# Engineering a nanobody against a small-subunit ribosomal protein

The target was a small-subunit ribosomal protein from Protostomia: MVRMNVLADALNAINNAEKRGKRQVLIRPASKVIVRFLTVMMKHGYIGEFEIVDDHRAGKIVVNLTGRLNKASVISPRLNIRLNDLEKYTNTLLPSRQFGYLILTTSAGIMDHEEARRKHLGGKILGFFF

The starting nanobody, numbered sequentially along its chain, was: EVQLVESGGRLVRTGGSLRLSCAASGFTPSLKMMGWFRQAPGKEREVVAAIILAIGLTWHADFVKGRFTISRDNAKNTVYLQMNSLKPEDTAVYYCAASPEYDLINAELYWGQGTQVTVSS

Predicted starting complex, target first:
Amino acid sequence: MVRMNVLADALNAINNAEKRGKRQVLIRPASKVIVRFLTVMMKHGYIGEFEIVDDHRAGKIVVNLTGRLNKASVISPRLNIRLNDLEKYTNTLLPSRQFGYLILTTSAGIMDHEEARRKHLGGKILGFFF
Amino acid sequence: EVQLVESGGRLVRTGGSLRLSCAASGFTPSLKMMGWFRQAPGKEREVVAAIILAIGLTWHADFVKGRFTISRDNAKNTVYLQMNSLKPEDTAVYYCAASPEYDLINAELYWGQGTQVTVSS
């Protein structure tokens, strides 16, 4: 089956580059969803800085890799998640309570589960990384 | 290797109900997500419902919301699709699918052989 999910493709490229020990990976295209996902990963130190390159088309992202990322994945289709259930989902999806993050799409934007808890927002789970 | 066997498809009247079953067997790789797809003649295969096996979190496509419900019995390694208020538009081959990842859309999937559901006027 041919798939058209640019976020899933981007995270797969990052995973493969990390497994091969690469120091950089190129992501095509650049989308708002991809950029926001990468921003959360960078904030928590799982990837290095990234640069968005305007090629007057869909754009490109050059991501610096740190070797600290074990896996980044989407969850498809996107399932509704309540705040009261967050601990249950982190316990299942992440290797431990203190490693990794769920990424949610909320009414206030894309954020990790710690920010969503602080803002008292539920939403749809977009993916995770650890 | 993972194998999926669907059952329960048959001819039903409009407004009727039907329950599909999908039994999974095999041990490698461990399955994380399962779901139901359907394919009507001349149309592309489309996802109908999905479930994360470990926690029972579900998703249903808008065109079946309120009418179809996915569920699981982990002890039997089986997922179900309860189909209510059936319409002629629901006529399709229904396929069970499974993934060792939390992704039924972008990943390579294990597929069953399909079971025919026909809804008559």
């Amino acid at each position: 089956m041919v798939r058209m999910n640019v976020l899933a493709d981007a995270l797969n490229a990052i995973n493969n580059a990390e497994k091969r020990g690469k120091r950089q990976v190129l992501i095509r295209p650049a989308s708002k969803v991809i950029v926001r996902f990468l921003t959360v990963m960078m904030k928590h130190g799982y990837i290095g800085e990234f640069e968005i390159v305007d090629d007057h088309r869909a754009g490109k992202i050059v991501v610096n890799l740190t070797g600290r990322l074990n896996k980044a994945s989407v969850i498809s289709p996107r399932l509704n998640i309540r705040l009261n259930d967050l601990e249950k989902y982190t316990n299942t999806l992440l290797p431990s309570r203190q490693f990794g993050y769920l990424i949610l799409t909320t009414s206030a934007g894309i954020m990790d589960h710690e920010e969503a808890r602080r803002k008292h927002l539920g939403g749809k789970i977009l993916g995770f990384f650890f | 290797e993972v194998q999926l066997v669907e059952s329960g498809g048959r001819l039903v009247r409009t407004g009727g109900s039907l329950r599909l079953s999908c039994a999974a067997s095999g041990f490698t790789p461990s399955l994380k997500m399962m779901g139901w797809f359907r394919q009507a003649p001349g149309k592309e295969r489309e996802v109908v419902a999905a479930i994360i096996l470990a926690i029972g979190l579900t998703w249903h496509a808008d065109f079946v919301k309120g009418r179809f419900t996915i569920s699981r019995d982990n002890a039997k390694n089986t997922v179900y699709l309860q189909m209510n208020s059936l319409k002629p538009e629901d006529t399709a081959v229904y396929y069970c699918a499974a993934s060792p990842e939390y992704d039924l859309i972008n990943a390579e999937l294990y597929w069953g052989q399909g079971t025919q559901v026909t809804v008559s006027s």

All structures and effects on binding were predicted from computer models, and none was measured.

## CDR2 and CDR3 at the target's helix and loop

In trial 1, p.Ile55Leu + p.Asp103Asn + p.Ile105Leu improved predicted affinity and became the running best. In CDR2, Leu55 kept isoleucine's contacts with the target's helical Tyr89 and Thr92 and also reached its Lys88. In CDR3, Asn103 remained peripheral, Leu105 lost target Pro77, and Asn106 lost its packing against target Asn5 and its hydrogen bond to target Ser76. Better coverage of the helix may have outweighed these losses.

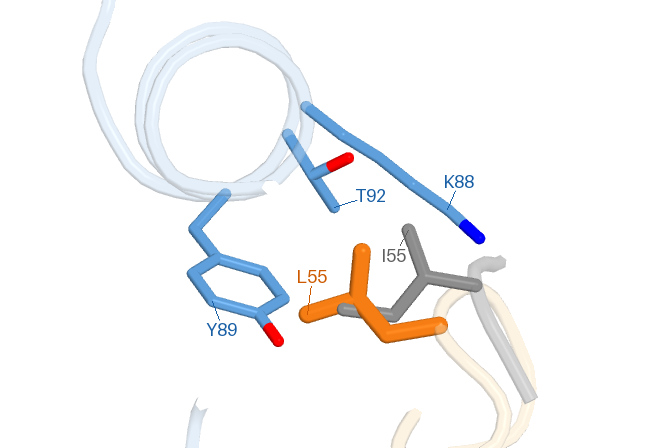
The p.Ile55Leu change beside target Lys88, Tyr89 and Thr92, with the old side chain gray, the new one orange and target residues blue. In every panel, a dashed line is a polar contact in that particular model; a bond that most other predictions lack is treated as absent in the text.

What p.Leu55Ser + p.Tyr102Val + p.Leu105Asn did in trial 2 was reduce predicted binding sharply relative to the running best. Ser55 retained only target Thr92, Val102 no longer reached target Phe128, and Asn105 merely brushed the surface as the binder shifted. The loss of bulky nonpolar groups probably left both loops poorly anchored.

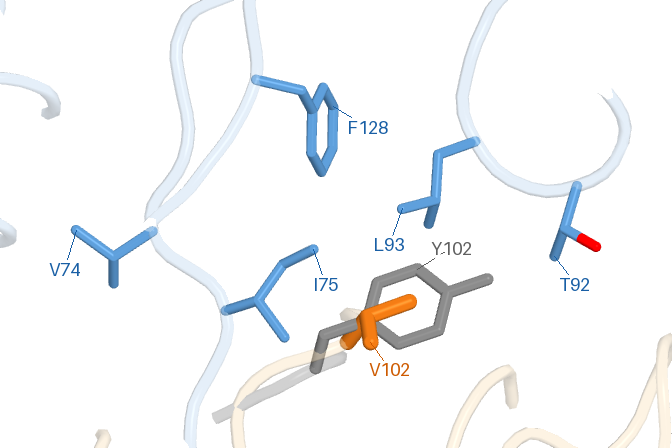
The p.Tyr102Val change among target Ile75, Leu93 and Phe128.

The p.Ile52Thr + p.Leu104Glu + p.Leu105Ile + p.Ala107Gly changes of trial 3 badly hurt predicted binding, and no reliable complex emerged. Ile52 had rested against target Leu79, while Leu104 had made a backbone hydrogen bond with target Ser76. Polar or charged replacements may have been costly to bury there.

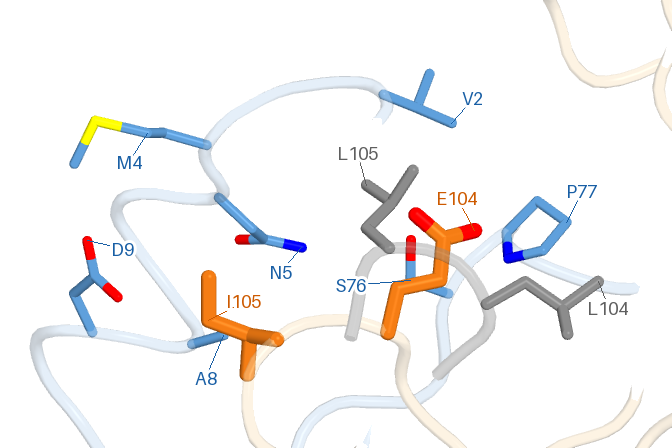
The p.Leu105Ile + p.Leu104Glu changes, overlaid on the earlier pose, near target Asn5, Ser76 and Pro77.

In trial 4, p.Tyr102Phe + p.Asn103Asp + p.Leu105Glu + p.Ala107Gly left the nanobody about as good a predicted binder and was not adopted. Phe102 preserved the packing against target Ile75, Leu93 and Phe128 and the backbone bond to target Ser76, suggesting that the ring mattered more than its hydroxyl. Glu105 hydrogen-bonded to that serine and touched target Pro77, without net benefit.

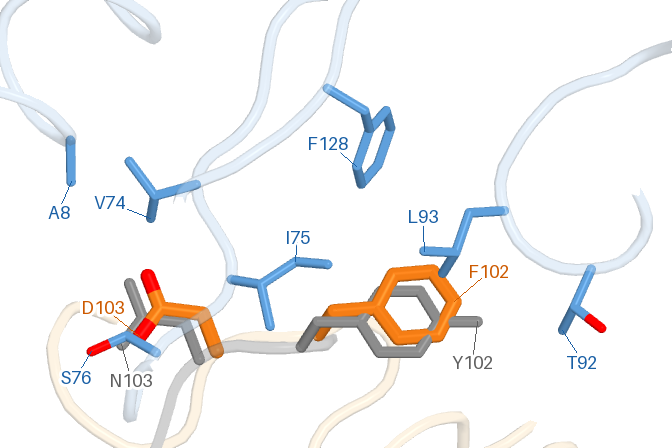
The p.Tyr102Phe + p.Asn103Asp changes beside target Ile75, Ser76, Leu93 and Phe128.

Trial 5 tested p.Ala50Ile + p.Ile52Val + p.Leu55Lys + p.Leu104Met; predicted binding was greatly diminished, and the binder's placement became uncertain. Ala50 had fitted against target Pro77, where isoleucine may have been too large. Lys55 would also have brought a like charge toward target Lys88.

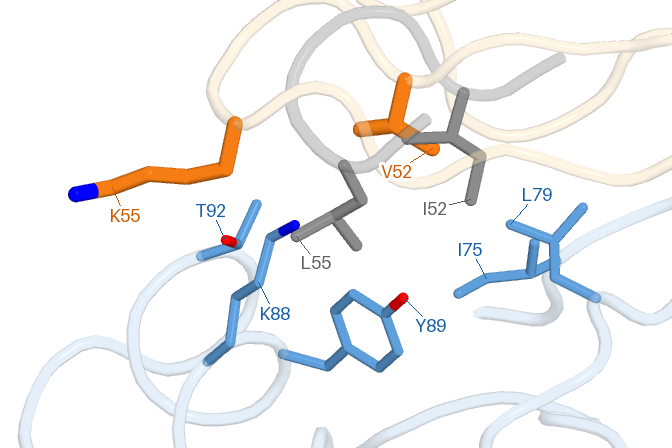
The p.Leu55Lys + p.Ile52Val changes near target Leu79, Lys88 and Tyr89.

In trial 6, p.Ile52Leu + p.Leu55Phe + p.Glu101Asp greatly weakened predicted affinity. Leu52 and Phe55 kept their predecessors' partners, but Asp101 lost the salt bridge to target Lys71, plausibly because aspartate is one carbon shorter than glutamate. The binder's Trp59 also parted from target Leu79, and either loss could have contributed.

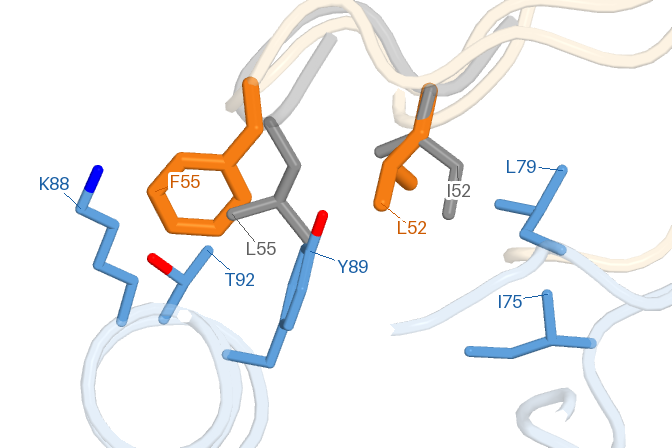
The p.Leu55Phe + p.Ile52Leu changes near target Leu79, Tyr89 and Thr92.

## Around the target's Ser76, Pro77 and Leu79

The effect of p.Met33Gly + p.Ile52Leu + p.Trp59Lys in trial 7 was to reduce predicted binding severely, leaving no dependable geometry. Met33 in CDR1 had touched target Ser76, and Trp59 had covered target Pro77 and Leu79. Glycine has no side chain and lysine no broad ring, so much of this packing was probably lost.

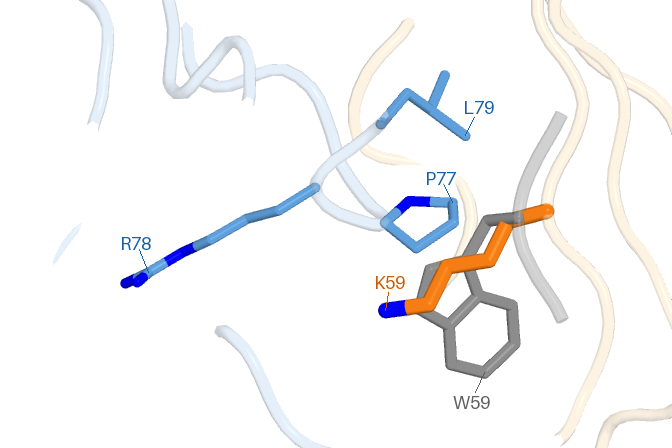
The p.Trp59Lys change beside target Pro77, Arg78 and Leu79.

The p.Ala50Thr + p.Thr58Asn + p.Leu104Trp changes of trial 8 hurt predicted binding. Thr50 still met target Pro77 and Asn58 stayed marginal, but target Ser76 lost both its backbone bond with binder residue 104 and its contact with binder Met33. Bulky Trp104 may have displaced the backbone, a cost that a new hydrogen bond from Asn103 to target Val74 apparently did not repay.

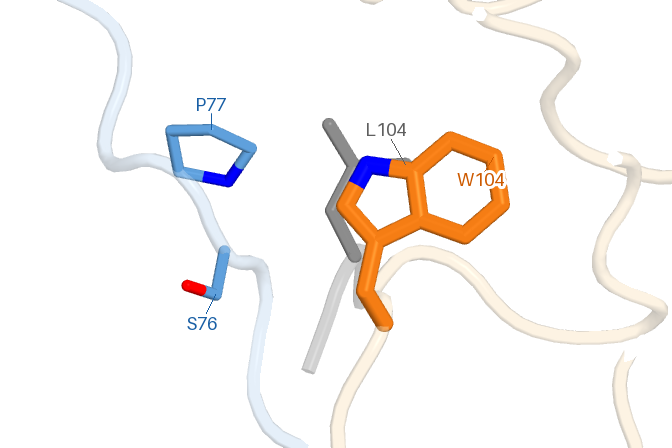
The p.Leu104Trp change beside target Ser76 and Pro77.

In trial 9, p.Leu55Glu + p.Tyr102Val + p.Leu104Asn left the nanobody a far weaker predicted binder with no settled orientation. As in trial 2, the leucine facing the target helix and the ring facing target Phe128 were removed together, so their individual contributions could not be separated.

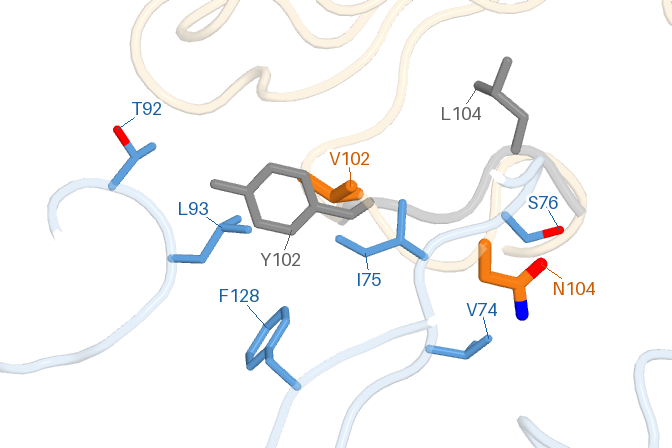
The p.Tyr102Val + p.Leu104Asn changes, overlaid on the earlier pose, near target Ile75, Ser76 and Phe128.

Trial 10 introduced p.Met33Leu + p.Ala50Leu + p.Thr58Met; modelled binding was much diminished, and the complex was poorly defined. Thr58 had only grazed the target, whereas Met33 and Ala50 had lain against its Ser76 and Pro77, respectively. Crowding at position 50 was again a possible cause.

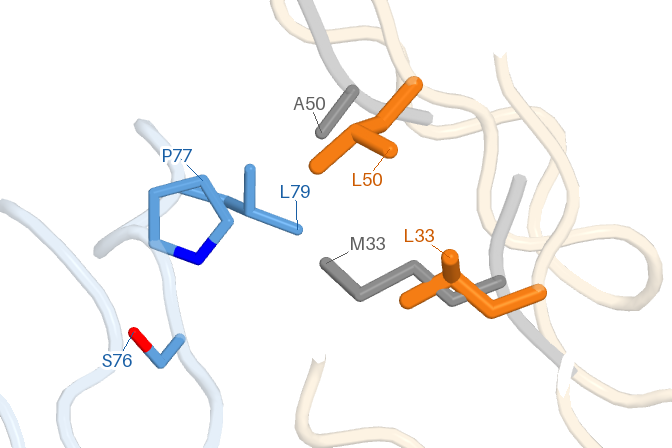
The p.Ala50Leu + p.Met33Leu changes near target Ser76, Pro77 and Leu79.

In trial 11, p.Trp59Met + p.Leu104Ser + p.Glu108Ile severely weakened predicted affinity and gave no trustworthy arrangement. Glu108 had made no lasting contact, so the other changes were likelier causes. Methionine lacks the flat face that Trp59 had laid over target Pro77, and Ser104 may have supported the backbone pairing less well than leucine.

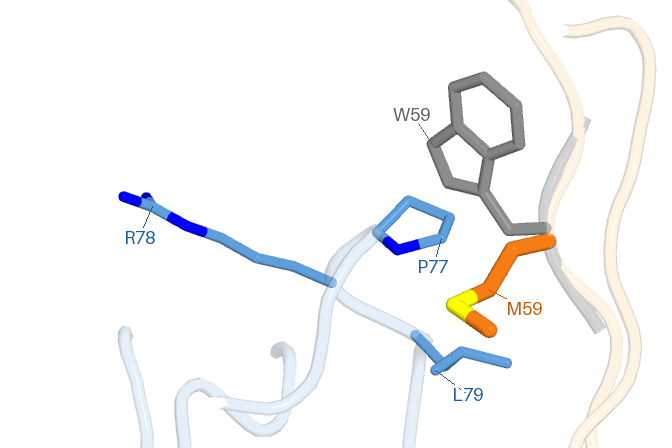
The p.Trp59Met change, overlaid on the earlier pose, beside target Pro77, Arg78 and Leu79.

## The interface rim and neighbouring loop contacts

What p.Ile52Leu + p.Ala54Tyr + p.Asn106Leu did in trial 12 was reduce predicted binding greatly. Leu52 still met target Leu79, Tyr54 lost alanine's faint contacts with the target helix, and Leu106 only skimmed target Val2. These small differences did not explain so large a decline.

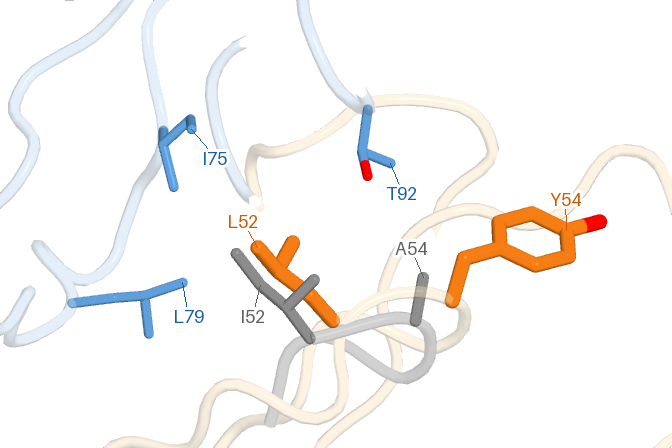
The p.Ile52Leu + p.Ala54Tyr changes near target Ile75, Leu79 and Thr92.

The p.Ala54Pro + p.Tyr102Phe + p.Asn103Asp changes of trial 13 hurt predicted binding. Pro54 settled against target Thr92 and Asn106 regained its bond to target Ser76, but Leu57 lost target Leu79. Because the other two changes had been tolerated in trial 4, proline's constraint on CDR2 was the leading suspect, although it was not tested alone.

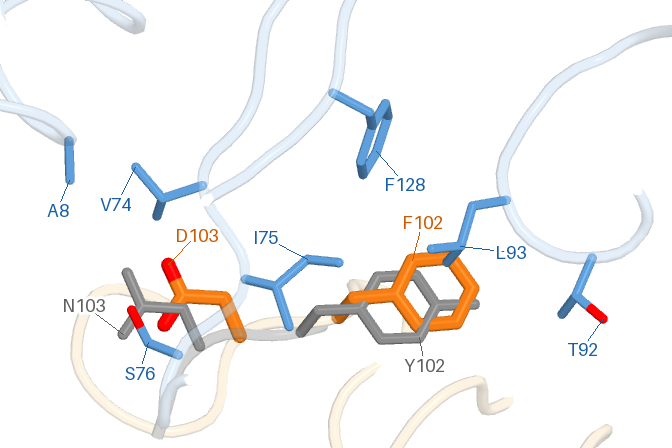
The p.Tyr102Phe + p.Asn103Asp changes among target Val74, Ile75, Ser76 and Phe128.

In trial 14, p.Thr58Pro + p.Pro100Gly + p.Asn106Ser made the nanobody a stronger predicted binder, replacing the trial 1 design as the running best. Pro58 only grazed target Leu79, and positions 100 and 106 had no stable contact before or after. The contacts therefore offered no explanation, though adding one proline and removing another may have favored more suitable loop shapes.

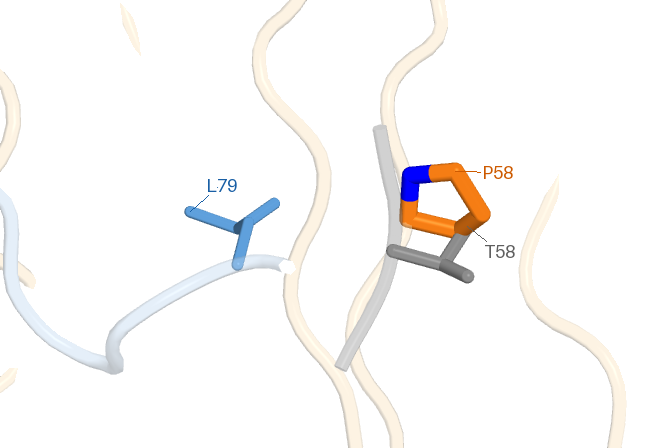
The p.Thr58Pro change beside target Leu79.

Trial 15 tested p.Leu55Asn + p.Trp59Asp + p.Glu101Trp; predicted binding fell far below the new running best, and the binder could not be placed reliably. Polar groups replaced the nonpolar ones facing the target's helix and Pro77, while Trp101 could not form a salt bridge with target Lys71. Any of these could have been damaging.

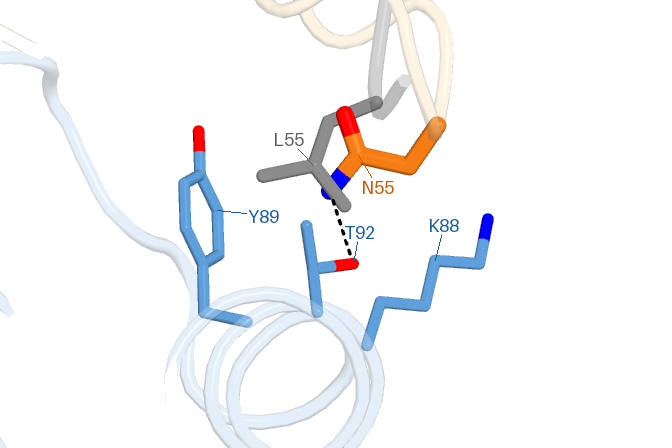
The p.Leu55Asn change near target Lys88, Tyr89 and Thr92.

In trial 16, p.Met33Leu + p.Glu101Trp + p.Leu105Asn sharply weakened predicted affinity and left the binding mode unresolved. Met33 and Leu105 had both leaned on target Ser76. Disturbing them while removing the charge of Glu101 appeared sufficient to unsettle the complex, even with CDR2 intact.

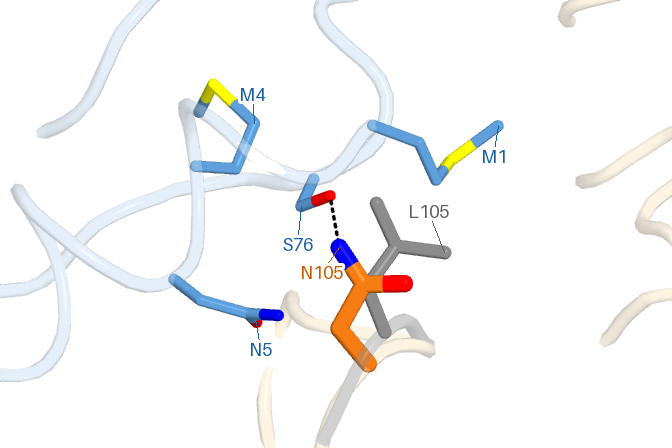
The p.Leu105Asn change near target Met4, Asn5 and Ser76.

The effect of p.Leu31Ile + p.Ile52Leu + p.Leu57Ser + p.Leu109Gln in trial 17 was to improve predicted binding, and the variant became the running best. Ser57 traded leucine's packing against target Leu79 and Tyr89 for a hydrogen bond to that tyrosine, while Leu52 now touched both. Ile31 and Gln109 made no persistent contact. Elsewhere, binder Glu44, Asn103 and Leu105 gained packing against target Met1, Val74 and Pro77, respectively, and Trp59 lost target Leu79. Leu52 had appeared in three much poorer variants, so its value probably depended on its neighbours; the smaller Ser57 may have given it room.

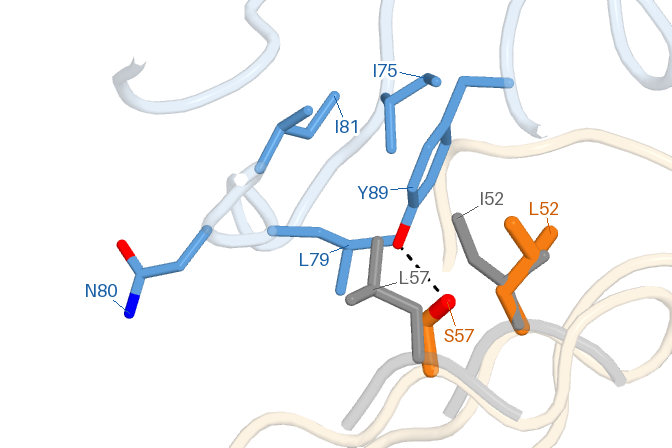
The p.Leu57Ser + p.Ile52Leu changes beside target Leu79 and Tyr89.

## The interface as a whole

The best design combined the changes of trials 1, 14 and 17. Its interface was confidently modelled, and it was predicted to bind far better than the starting nanobody.

Its sequence was: EVQLVESGGRLVRTGGSLRLSCAASGFTPSIKMMGWFRQAPGKEREVVAAILLALGSPWHADFVKGRFTISRDNAKNTVYLQMNSLKPEDTAVYYCAASGEYNLLSAEQYWGQGTQVTVSS

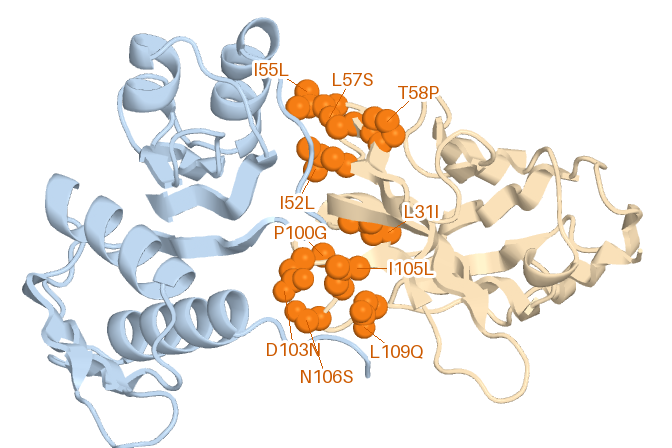
The final complex, with the target pale blue, the binder pale orange and side chains that differ from the start as orange spheres.

In CDR3, the predictions favored an aromatic ring at binder position 102 against target Ile75, Leu93 and Phe128, together with backbone hydrogen bonds from positions 102 and 104 to target Ser76. In CDR2, they favored small Ala50 and broad Trp59 against target Pro77, Leu55 along the target helix, and nonpolar Leu52 paired with hydrogen-bonding Ser57 at target Tyr89. Binder positions 103 and 105 accepted more varied chemistry.

The predictions disfavored variants with a larger residue at 50, no ring at 59 or 102, a polar or charged residue at 55, or any tested replacement of Met33, Ala54 or Leu104. Variants lacking Glu101 also fared poorly, although its salt bridge was not among the final design's main contacts. Because every trial combined several changes, each preference remained an inference from combinations.